Student: The target is the galactitol-specific IIB component of a Bacillota phosphotransferase system: MKILTVCGAGQGTSLLLKMNIQEIADELDLDVEVDNTSISTAKTANADLILAGEYHAENAEELEKPVITVEDFMDKEEIKHKLEEFLKKGE

The starting binder is an antibody Fv: VH: EVQLVESGGGVVQPGGSLRLSCAVSGFTPINHWTHWVRQAPGKGLDWVSLIKAESGKTYYADSVKGRFTISRDSSKNSLYLQMNSLRTEDTALYYCAKSILLESPDGLSSALIWGQGTMVTVSS VL: DIQMTQSPSSLSASVGDRVTITCRASQSISSDLNWYQQKPGKAPKLLIYVASRLYSGVPSRFSGSGSGTDFTLTISSLQPEDFATYYCQQKYSIPRTFGPGTKVDIK

Predicted starting complex, target first:
């Protein structure tokens, strides 16, 4: 499963978000690849899921891909809960 | 619905090689890791290897590092274990195992489903 | 690597007995523990996940408890088909290590 992250924060926050998603995936033995990108690049990228900050929410809806809106990229429990809800719908 | 069928086991002398295969069938919308786990006769379960197919990262037990290579062919939905420089202590039933998602009140979890195994015997 | 231990290594019990098997982790694994049953000549089968949840189709005589480092599998009334070896497995870290197993024999 390929996951793209789209956030407007600095490189440190993007790295933390990627680390949090990878950690959650490892807890579930999920086979994932996580990369950060811009909203414009995400429109043309092959991805199964997009995690985007609230600043990108309106633009992310135009991507024609599943999108999770994340309020706080530092909040691993928020990310975990939202990712788990997405995975339940896939099963 | 997910089924795992191992093959490629046999009898080989120490220093020999074998290649194990695991055919994965059944529909899963989300990919999970696939593992090799072995069990020597009369002994417990011993984790051997896993592959994260999306990243290509591989992990091995210390006892097999440098001798065993895990790989995947996504076009055939198959998992492989190339075993080189085999030793008598590698004698075991080799299982292919794959994770499934399970619901709990507090979120999601995972557990393994198993094939029936393929026997590898390394004897002089 | 997280080391898993089980106690006892083997036991004999009569049909109808209450059986208790323990599993201990070398560090906290929260509730990231699964229990597997393996009958002779068969592949392991899932019994319990997240320490305490019964897998679908598992009889209610099986129960699990614990968190952190100490975990317990209980069979409230042993049946002839429960004659097997029971393994715990932690899923907190890689590698996903197993306990050494507990063999349950009928007396």
């Amino acid at each position: 499963m390929k996951i793209l992250t789209v956030c407007g924060a600095g490189q440190g926050t993007s790295l933390l978000l990627k680390m949090n998603i990878q950690e959650i995936a490892d807890e579930l033995d999920l086979d994932v690849e996580v990369d950060n990108t811009s909203i414009s690049t995400a429109k043309t990228a092959n991805a199964d899921l997009i995690l985007a900050g609230e600043y990108h929410a309106e633009n992310a809806e135009e991507l024609e891909k599943p999108v999770i809106t994340v309020e706080d990229f530092m909040d691993k429990e928020e990310i975990k809960h939202k990712l788990e809800e997405f995975l339940k719908k896939g099963e | 619905e997910v089924q795992l069928v191992e093959s490629g086991g046999g009898v080989v002398q120490p220093g020999g090689s074998l290649r194990l295969s695991c055919a994965v069938s059944g529909f899963t919308p989300i990919n999970h890791w696939t593992h090799w786990v072995r069990q020597a006769p009369g002994k417990g379960l011993d984790w051997v290897s896993l592959i994260k197919a999306e990243s290509g990262k591989t992990y091995y037990a210390d006892s097999v590092k440098g001798r065993f290579t895990i790989s995947r062919d996504s076009s055939k939905n198959s998992l492989y274990l190339q075993m080189n420089s085999l030793r008598t202590e590698d004698t075991a039933l080799y299982y292919c195992a794959k994770s499934i998602l399970l619901e709990s009140p507090d979120g999601l979890s995972s557990a393994l489903i198993w094939g029936q195994g393929t026997m590898v015997t390394v004897s002089s | 690597d997280i080391q898993m231990t089980q106690s006892p290594s083997s036991l004999s019990a009569s049909v109808g007995d209450r059986v208790t098997i323990t599993c201990r982790a070398s560090q906290s694994i929260s509730s990231d523990l699964n229990w597997y049953q393996q009958k002779p000549g068969k592949a392991p089968k899932l019994l319990i996940y997240v320490a305490s949840r019964l897998y679908s189709g598992v009889p209610s005589r099986f129960s699990g408890s614990g968190s952190g480092t100490d975990f317990t599998l209980t069979i409230s009334s042993l049946q002839p088909e429960d004659f097997a070896t029971y393994y715990c497995q932690q899923k907190y870290s890689i590698p996903r290590t197993f306990g050494p197993g507990t063999k349950v024999d009928i007396k």

How does it sit?

Tutor: The structures and binding effects here are a model's presumably reasonable predictions, and none is measured. Numbering runs sequentially along each chain. Binder residues are marked heavy or light, and the rest are the target's.

The antibody surrounds an acidic loop, D29 to D31. Heavy N31 and W33 pair backbone to backbone with target D31 and D29 respectively. Heavy K52 forms a salt bridge with target D26, and light R96 forms one with target D29. Alongside, heavy L108 in CDR-H3 rests against the target's helices.

Student: Weaker or stronger: the binder with heavy K52Y and light R96L?

Tutor: Much weaker, by prediction. The variant has no reliable placement. Losing the positive partners of target D26 and D29 is a likely cause, though the edits can't be separated.

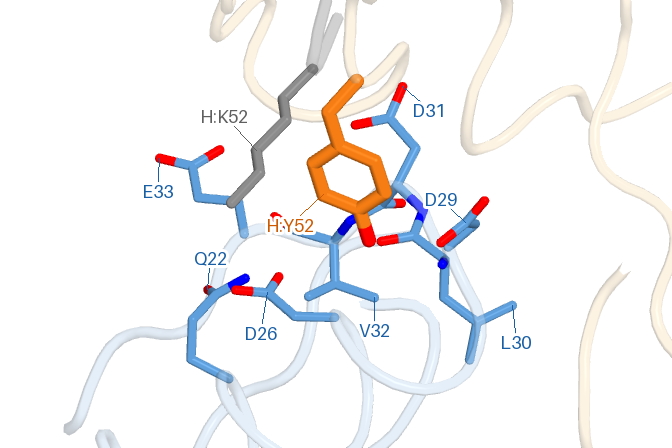
Heavy K52Y overlaid on the earlier pose near target D26, with the old side chain gray, the new one orange and target residues blue. Dashes in these pictures mark polar contacts in a single prediction; only those that persist from model to model count as bonds in the text.

Student: After heavy W33Y and E54W, does binding go down?

Tutor: Yes, predicted binding falls sharply. Heavy W33 lies across the acidic loop, and heavy E54 touches target M1, D31 and V32. With both replaced, no clear binding arrangement emerges to show which matters.

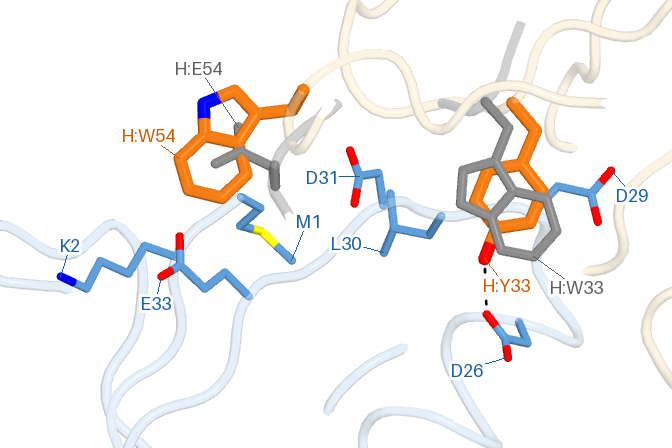
Heavy W33Y and E54W near target M1, D29 and D31.

Student: Tell me what heavy A53H and S110V do to affinity.

Tutor: They leave predicted affinity about unchanged, so neither is kept. Heavy 53 bonds to target D31 through its backbone, which histidine preserves. The valine keeps the contact with target L28 and adds D29, without evident benefit.

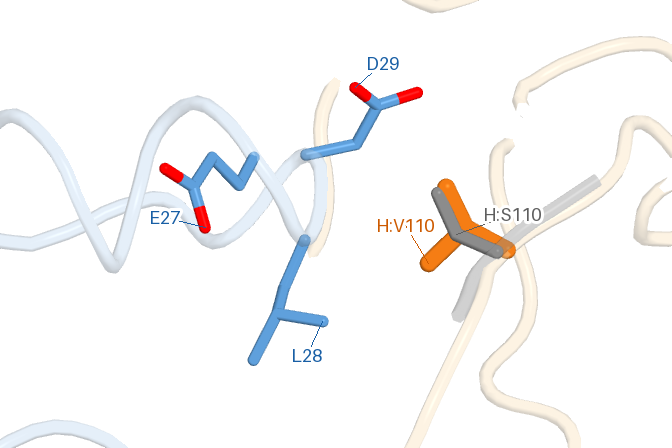
Heavy S110V beside target L28 and D29.

Student: Weaker or stronger with heavy P29R and I30H?

Tutor: Stronger in the prediction, making this the best design so far. In CDR-H1, the proline only grazes target G90, whereas arginine lies against it and hydrogen-bonds to its backbone. Histidine keeps isoleucine's contact with target L30 and adds L87. Heavy S110 also gains a bond to the backbone of target L28. Reaching the helix end plausibly helps, but neither edit can claim the credit alone.

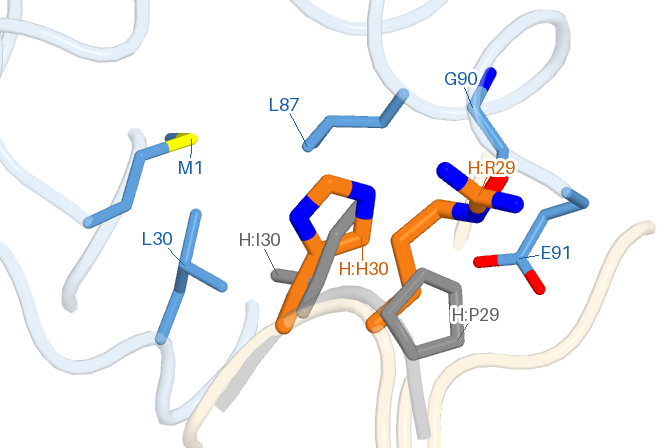
Heavy P29R and I30H near target L30, L87 and G90.

Student: Does binding go down after heavy R29K?

Tutor: No, it is expected to stay about level. Lysine still touches target G90 but lacks the hydrogen bond, suggesting that bond contributes little. Arginine stays.

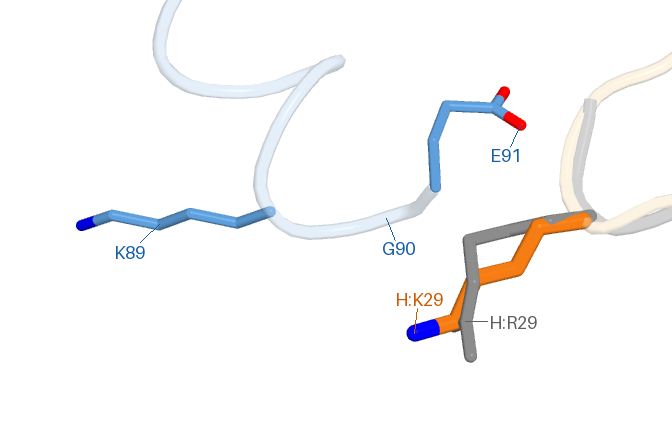
Heavy R29K beside target G90.

Student: What do heavy H32G and E54R do to affinity?

Tutor: They leave computed affinity much the same, and aren't carried forward. Arginine turns a like-charge encounter with target E33 into a salt bridge, while glycine gives up histidine's packing against target D29 and L30. A gain and a loss may cancel.

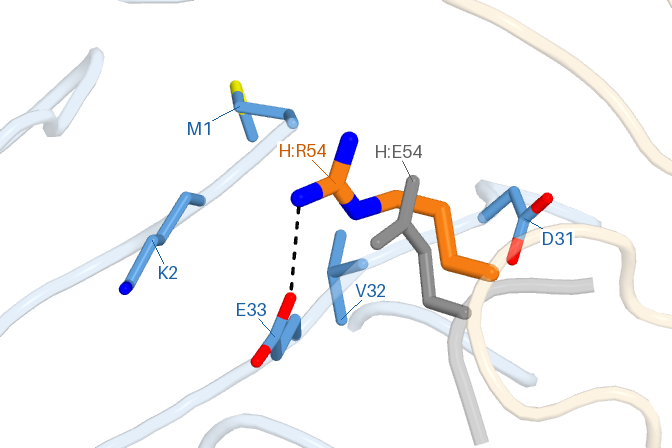
Heavy E54R near target D31 and E33.

Student: Weaker or stronger: light R96G?

Tutor: Far weaker, as modelled. This CDR-L3 arginine pairs with target D29 and bonds to the backbone of D26, and glycine does neither. Heavy W33 and S110 lose hydrogen bonds too, so the arginine seems to steady the wider interface.

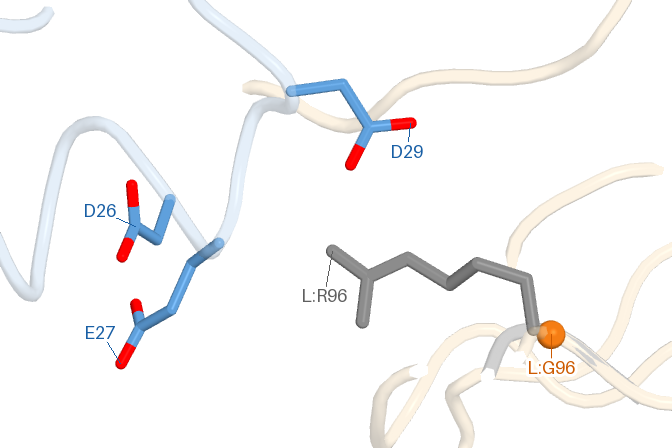
Light R96G near target D26 and D29.

Student: After heavy H32A and E54Y, does binding drop?

Tutor: No, predicted binding rises instead, and this becomes the best design so far. Tyrosine keeps the backbone bond to target D31 and removes a negative charge near E33. Alanine only brushes the loop that histidine rested on. Elsewhere, light K91 gains a salt bridge with target D29, and heavy H30 leaves target L87. Relief of repulsion is plausible, but the pair doesn't isolate it.

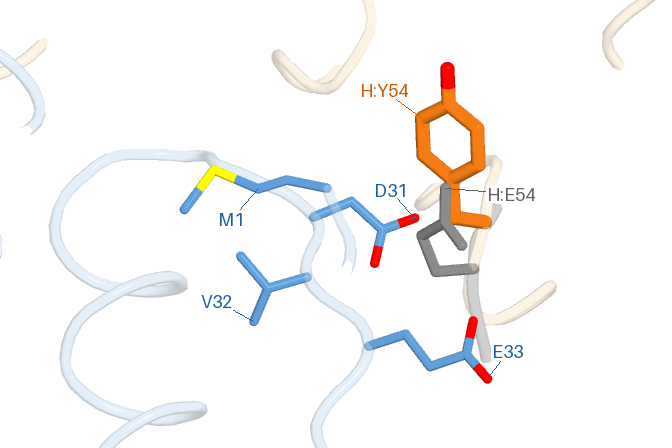
Heavy E54Y near target D31 and E33.

Student: Tell me what heavy W33R and light R96Y do to affinity.

Tutor: They lower predicted affinity greatly, leaving no dependable fit. Both original residues hold target D29, so removing the broad ring and the salt bridge together probably undoes the central grip.

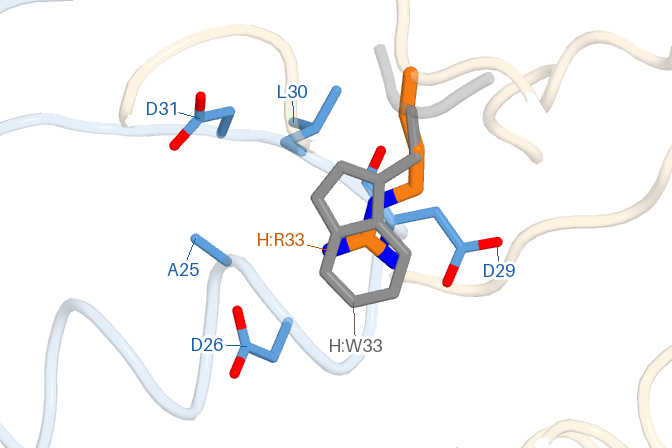
Heavy W33R overlaid on the earlier pose near target D26 and D29.

Student: Weaker or stronger with heavy Y54R and L108G?

Tutor: Much weaker in the model, with the placement uncertain. The tyrosine against target D31 is gone, and glycine has no side chain to cover target L28, E84, L87 and K88 as leucine does. Either loss could contribute.

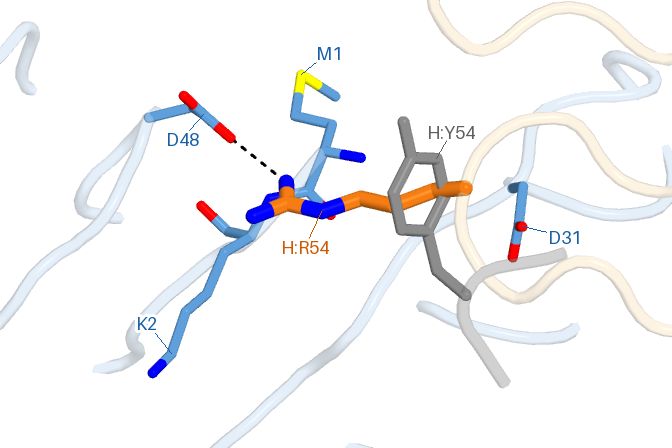
Heavy Y54R near target M1 and D31.

Student: Does binding go down with heavy Y54R and S110T?

Tutor: Yes, it is predicted to fall steeply, with no settled pose. The original residues touch target D31 and the L28–D29 stretch respectively. Earlier variants tolerate arginine at heavy 54 and valine at heavy 110, so the contacts don't explain this.

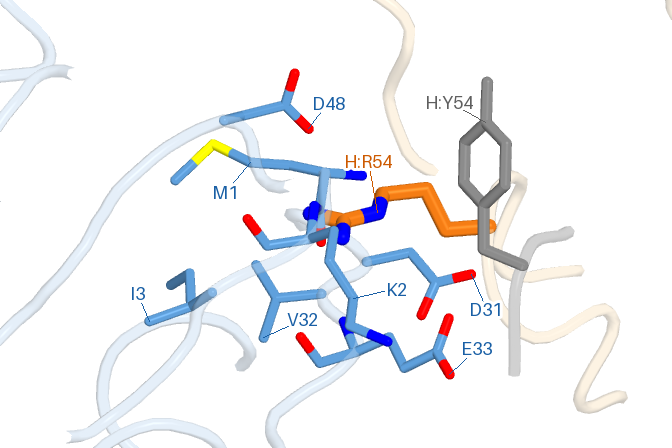
Heavy Y54R overlaid on the earlier pose near target D31 and E33.

Student: What does heavy W33Y alone do to affinity?

Tutor: It lowers expected affinity by a lot. Tyrosine touches the same target residues and adds a hydrogen bond to D26, but loses tryptophan's bond to the L30 backbone. Despite some new contacts elsewhere, light K91 loses its salt bridge and heavy L108 leaves target L28. The indole's size and NH position seem to suit this loop specifically.

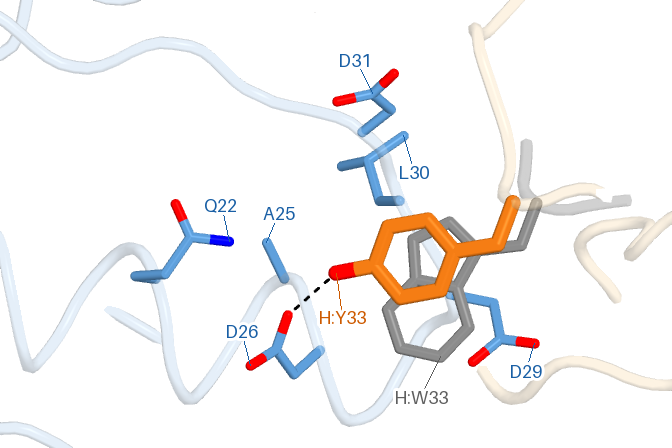
Heavy W33Y near target D26, D29 and L30.

Student: Weaker or stronger: heavy E103Y with light R96E?

Tutor: Far weaker, by prediction, and no trustworthy pose remains. Glutamate at light 96 would face target D29 with a like charge, probably replacing attraction with repulsion. The effect of changing heavy E103, which lies against target K88, can't be separated out.

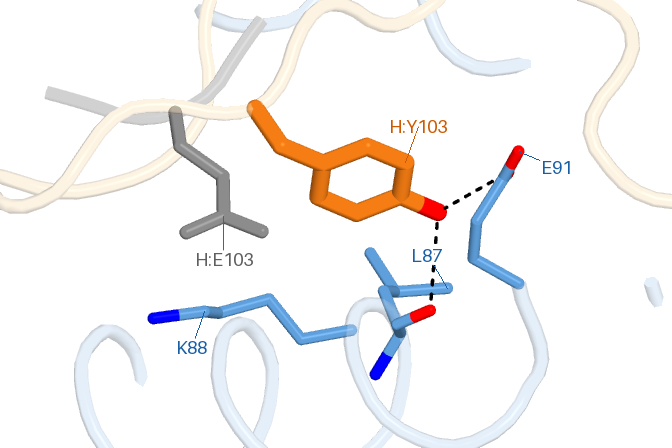
Heavy E103Y near target K88.

Student: After heavy R29T and S110D, does binding go down?

Tutor: Yes, computed binding drops heavily, and the fit is unresolved. In the best design so far, heavy R29 bonds to the backbone of target L87 and pairs with E91. Threonine lacks that reach and charge, while aspartate would put an acid beside target D29. Both may hurt.

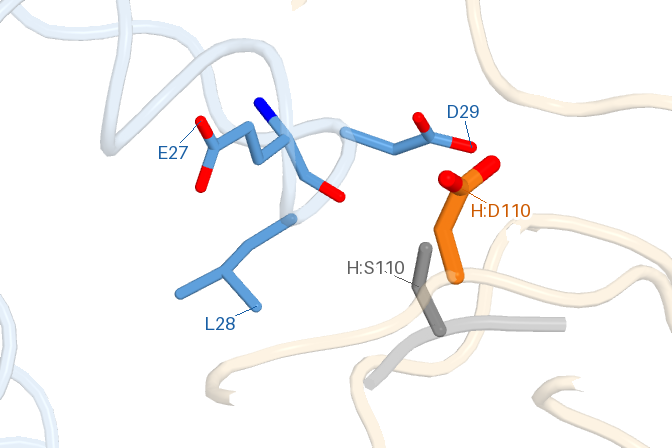
Heavy S110D overlaid on the earlier pose near target E27, L28 and D29.

Student: Tell me what heavy S99Y and S110Y do to affinity.

Tutor: They lower it severely in the prediction, with no convincing placement. Heavy S99 hydrogen-bonds to target D29, and heavy S110 tucks against target L28 and D29. Two large rings probably overcrowd that space.

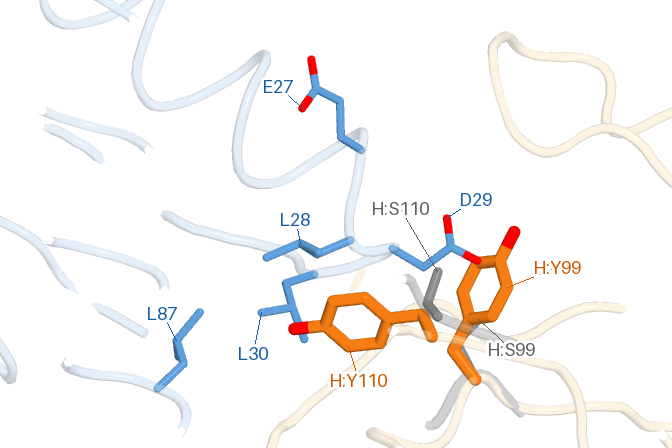
Heavy S99Y and S110Y overlaid on the earlier pose near target L28 and D29.

Student: Weaker or stronger with heavy L108V?

Tutor: Weaker, as predicted by the model. Valine still touches target L28, E84 and K88, but loses L87 and the backbone bond to E84. Heavy H30 and L101 pick up target L87, apparently without making up for leucine's reach.

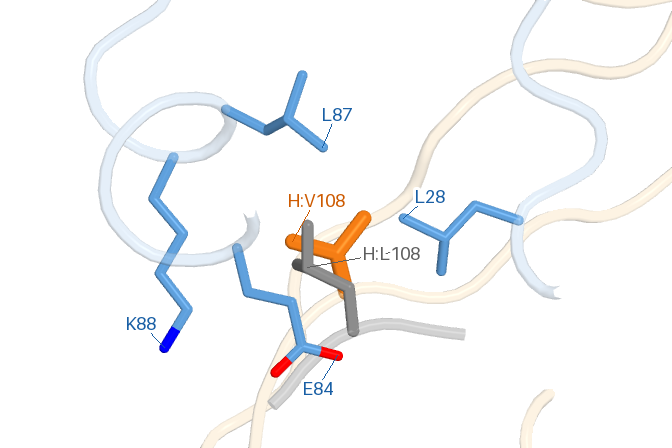
Heavy L108V among target L28, E84, L87 and K88.

Student: Does binding go down after heavy A32L?

Tutor: No, modelled binding goes up, and the edit is kept. Leucine rests against target D29 and L30, which alanine hardly reaches, and heavy H30 gains packing and a hydrogen bond at target L87. Filling that gap with a nonpolar side chain probably seats CDR-H1 better.

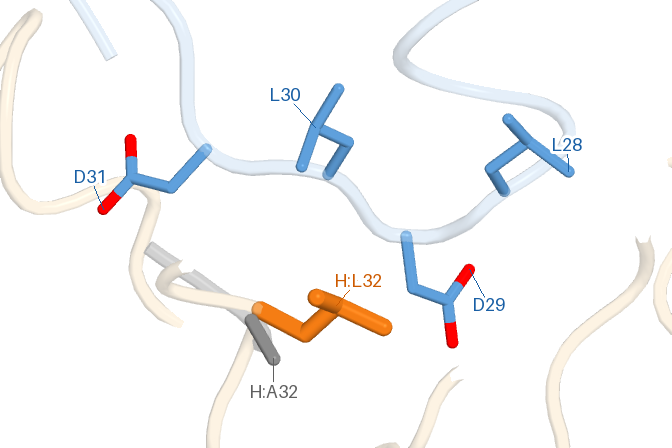
Heavy A32L beside target D29 and L30.

Student: Which design is best overall?

Tutor: The one carrying heavy P29R, I30H, H32L and E54Y, predicted to bind far better than the start: VH: EVQLVESGGGVVQPGGSLRLSCAVSGFTRHNLWTHWVRQAPGKGLDWVSLIKAYSGKTYYADSVKGRFTISRDSSKNSLYLQMNSLRTEDTALYYCAKSILLESPDGLSSALIWGQGTMVTVSS VL: DIQMTQSPSSLSASVGDRVTITCRASQSISSDLNWYQQKPGKAPKLLIYVASRLYSGVPSRFSGSGSGTDFTLTISSLQPEDFATYYCQQKYSIPRTFGPGTKVDIK

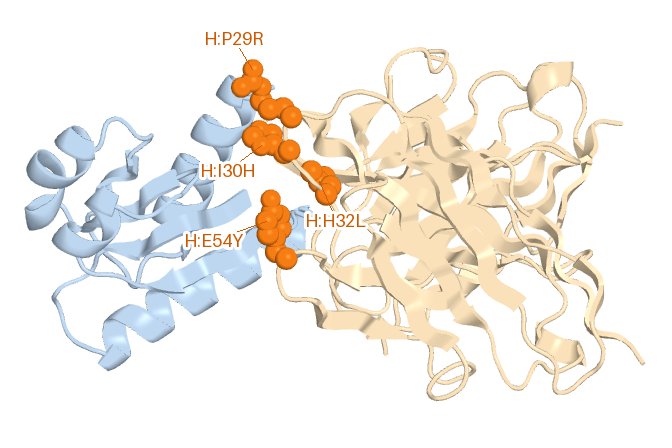
The final complex, with the target pale blue, the binder pale orange and side chains that differ from the start as orange spheres.

Student: What does this target want from a binder?

Tutor: The predictions favor a close hold on its acidic loop, with tryptophan at heavy 33 and arginine at light 96. Heavy K52 and light K91 add positive charge around target D26 and D29, while the backbones of heavy 31, 53 and 54 bond to target D31. Leucine suits heavy 32 against the loop and heavy 108 against the helices. Heavy R29, H30 and Y54 are favored at the edges, though their gains come only from paired edits.

The predictions argue against removing the charge at light 96, shortening heavy L108, or replacing heavy W33, even with tyrosine. Less certainly, they discourage bulky rings at heavy 99 and 110, and acidic side chains beside target D29.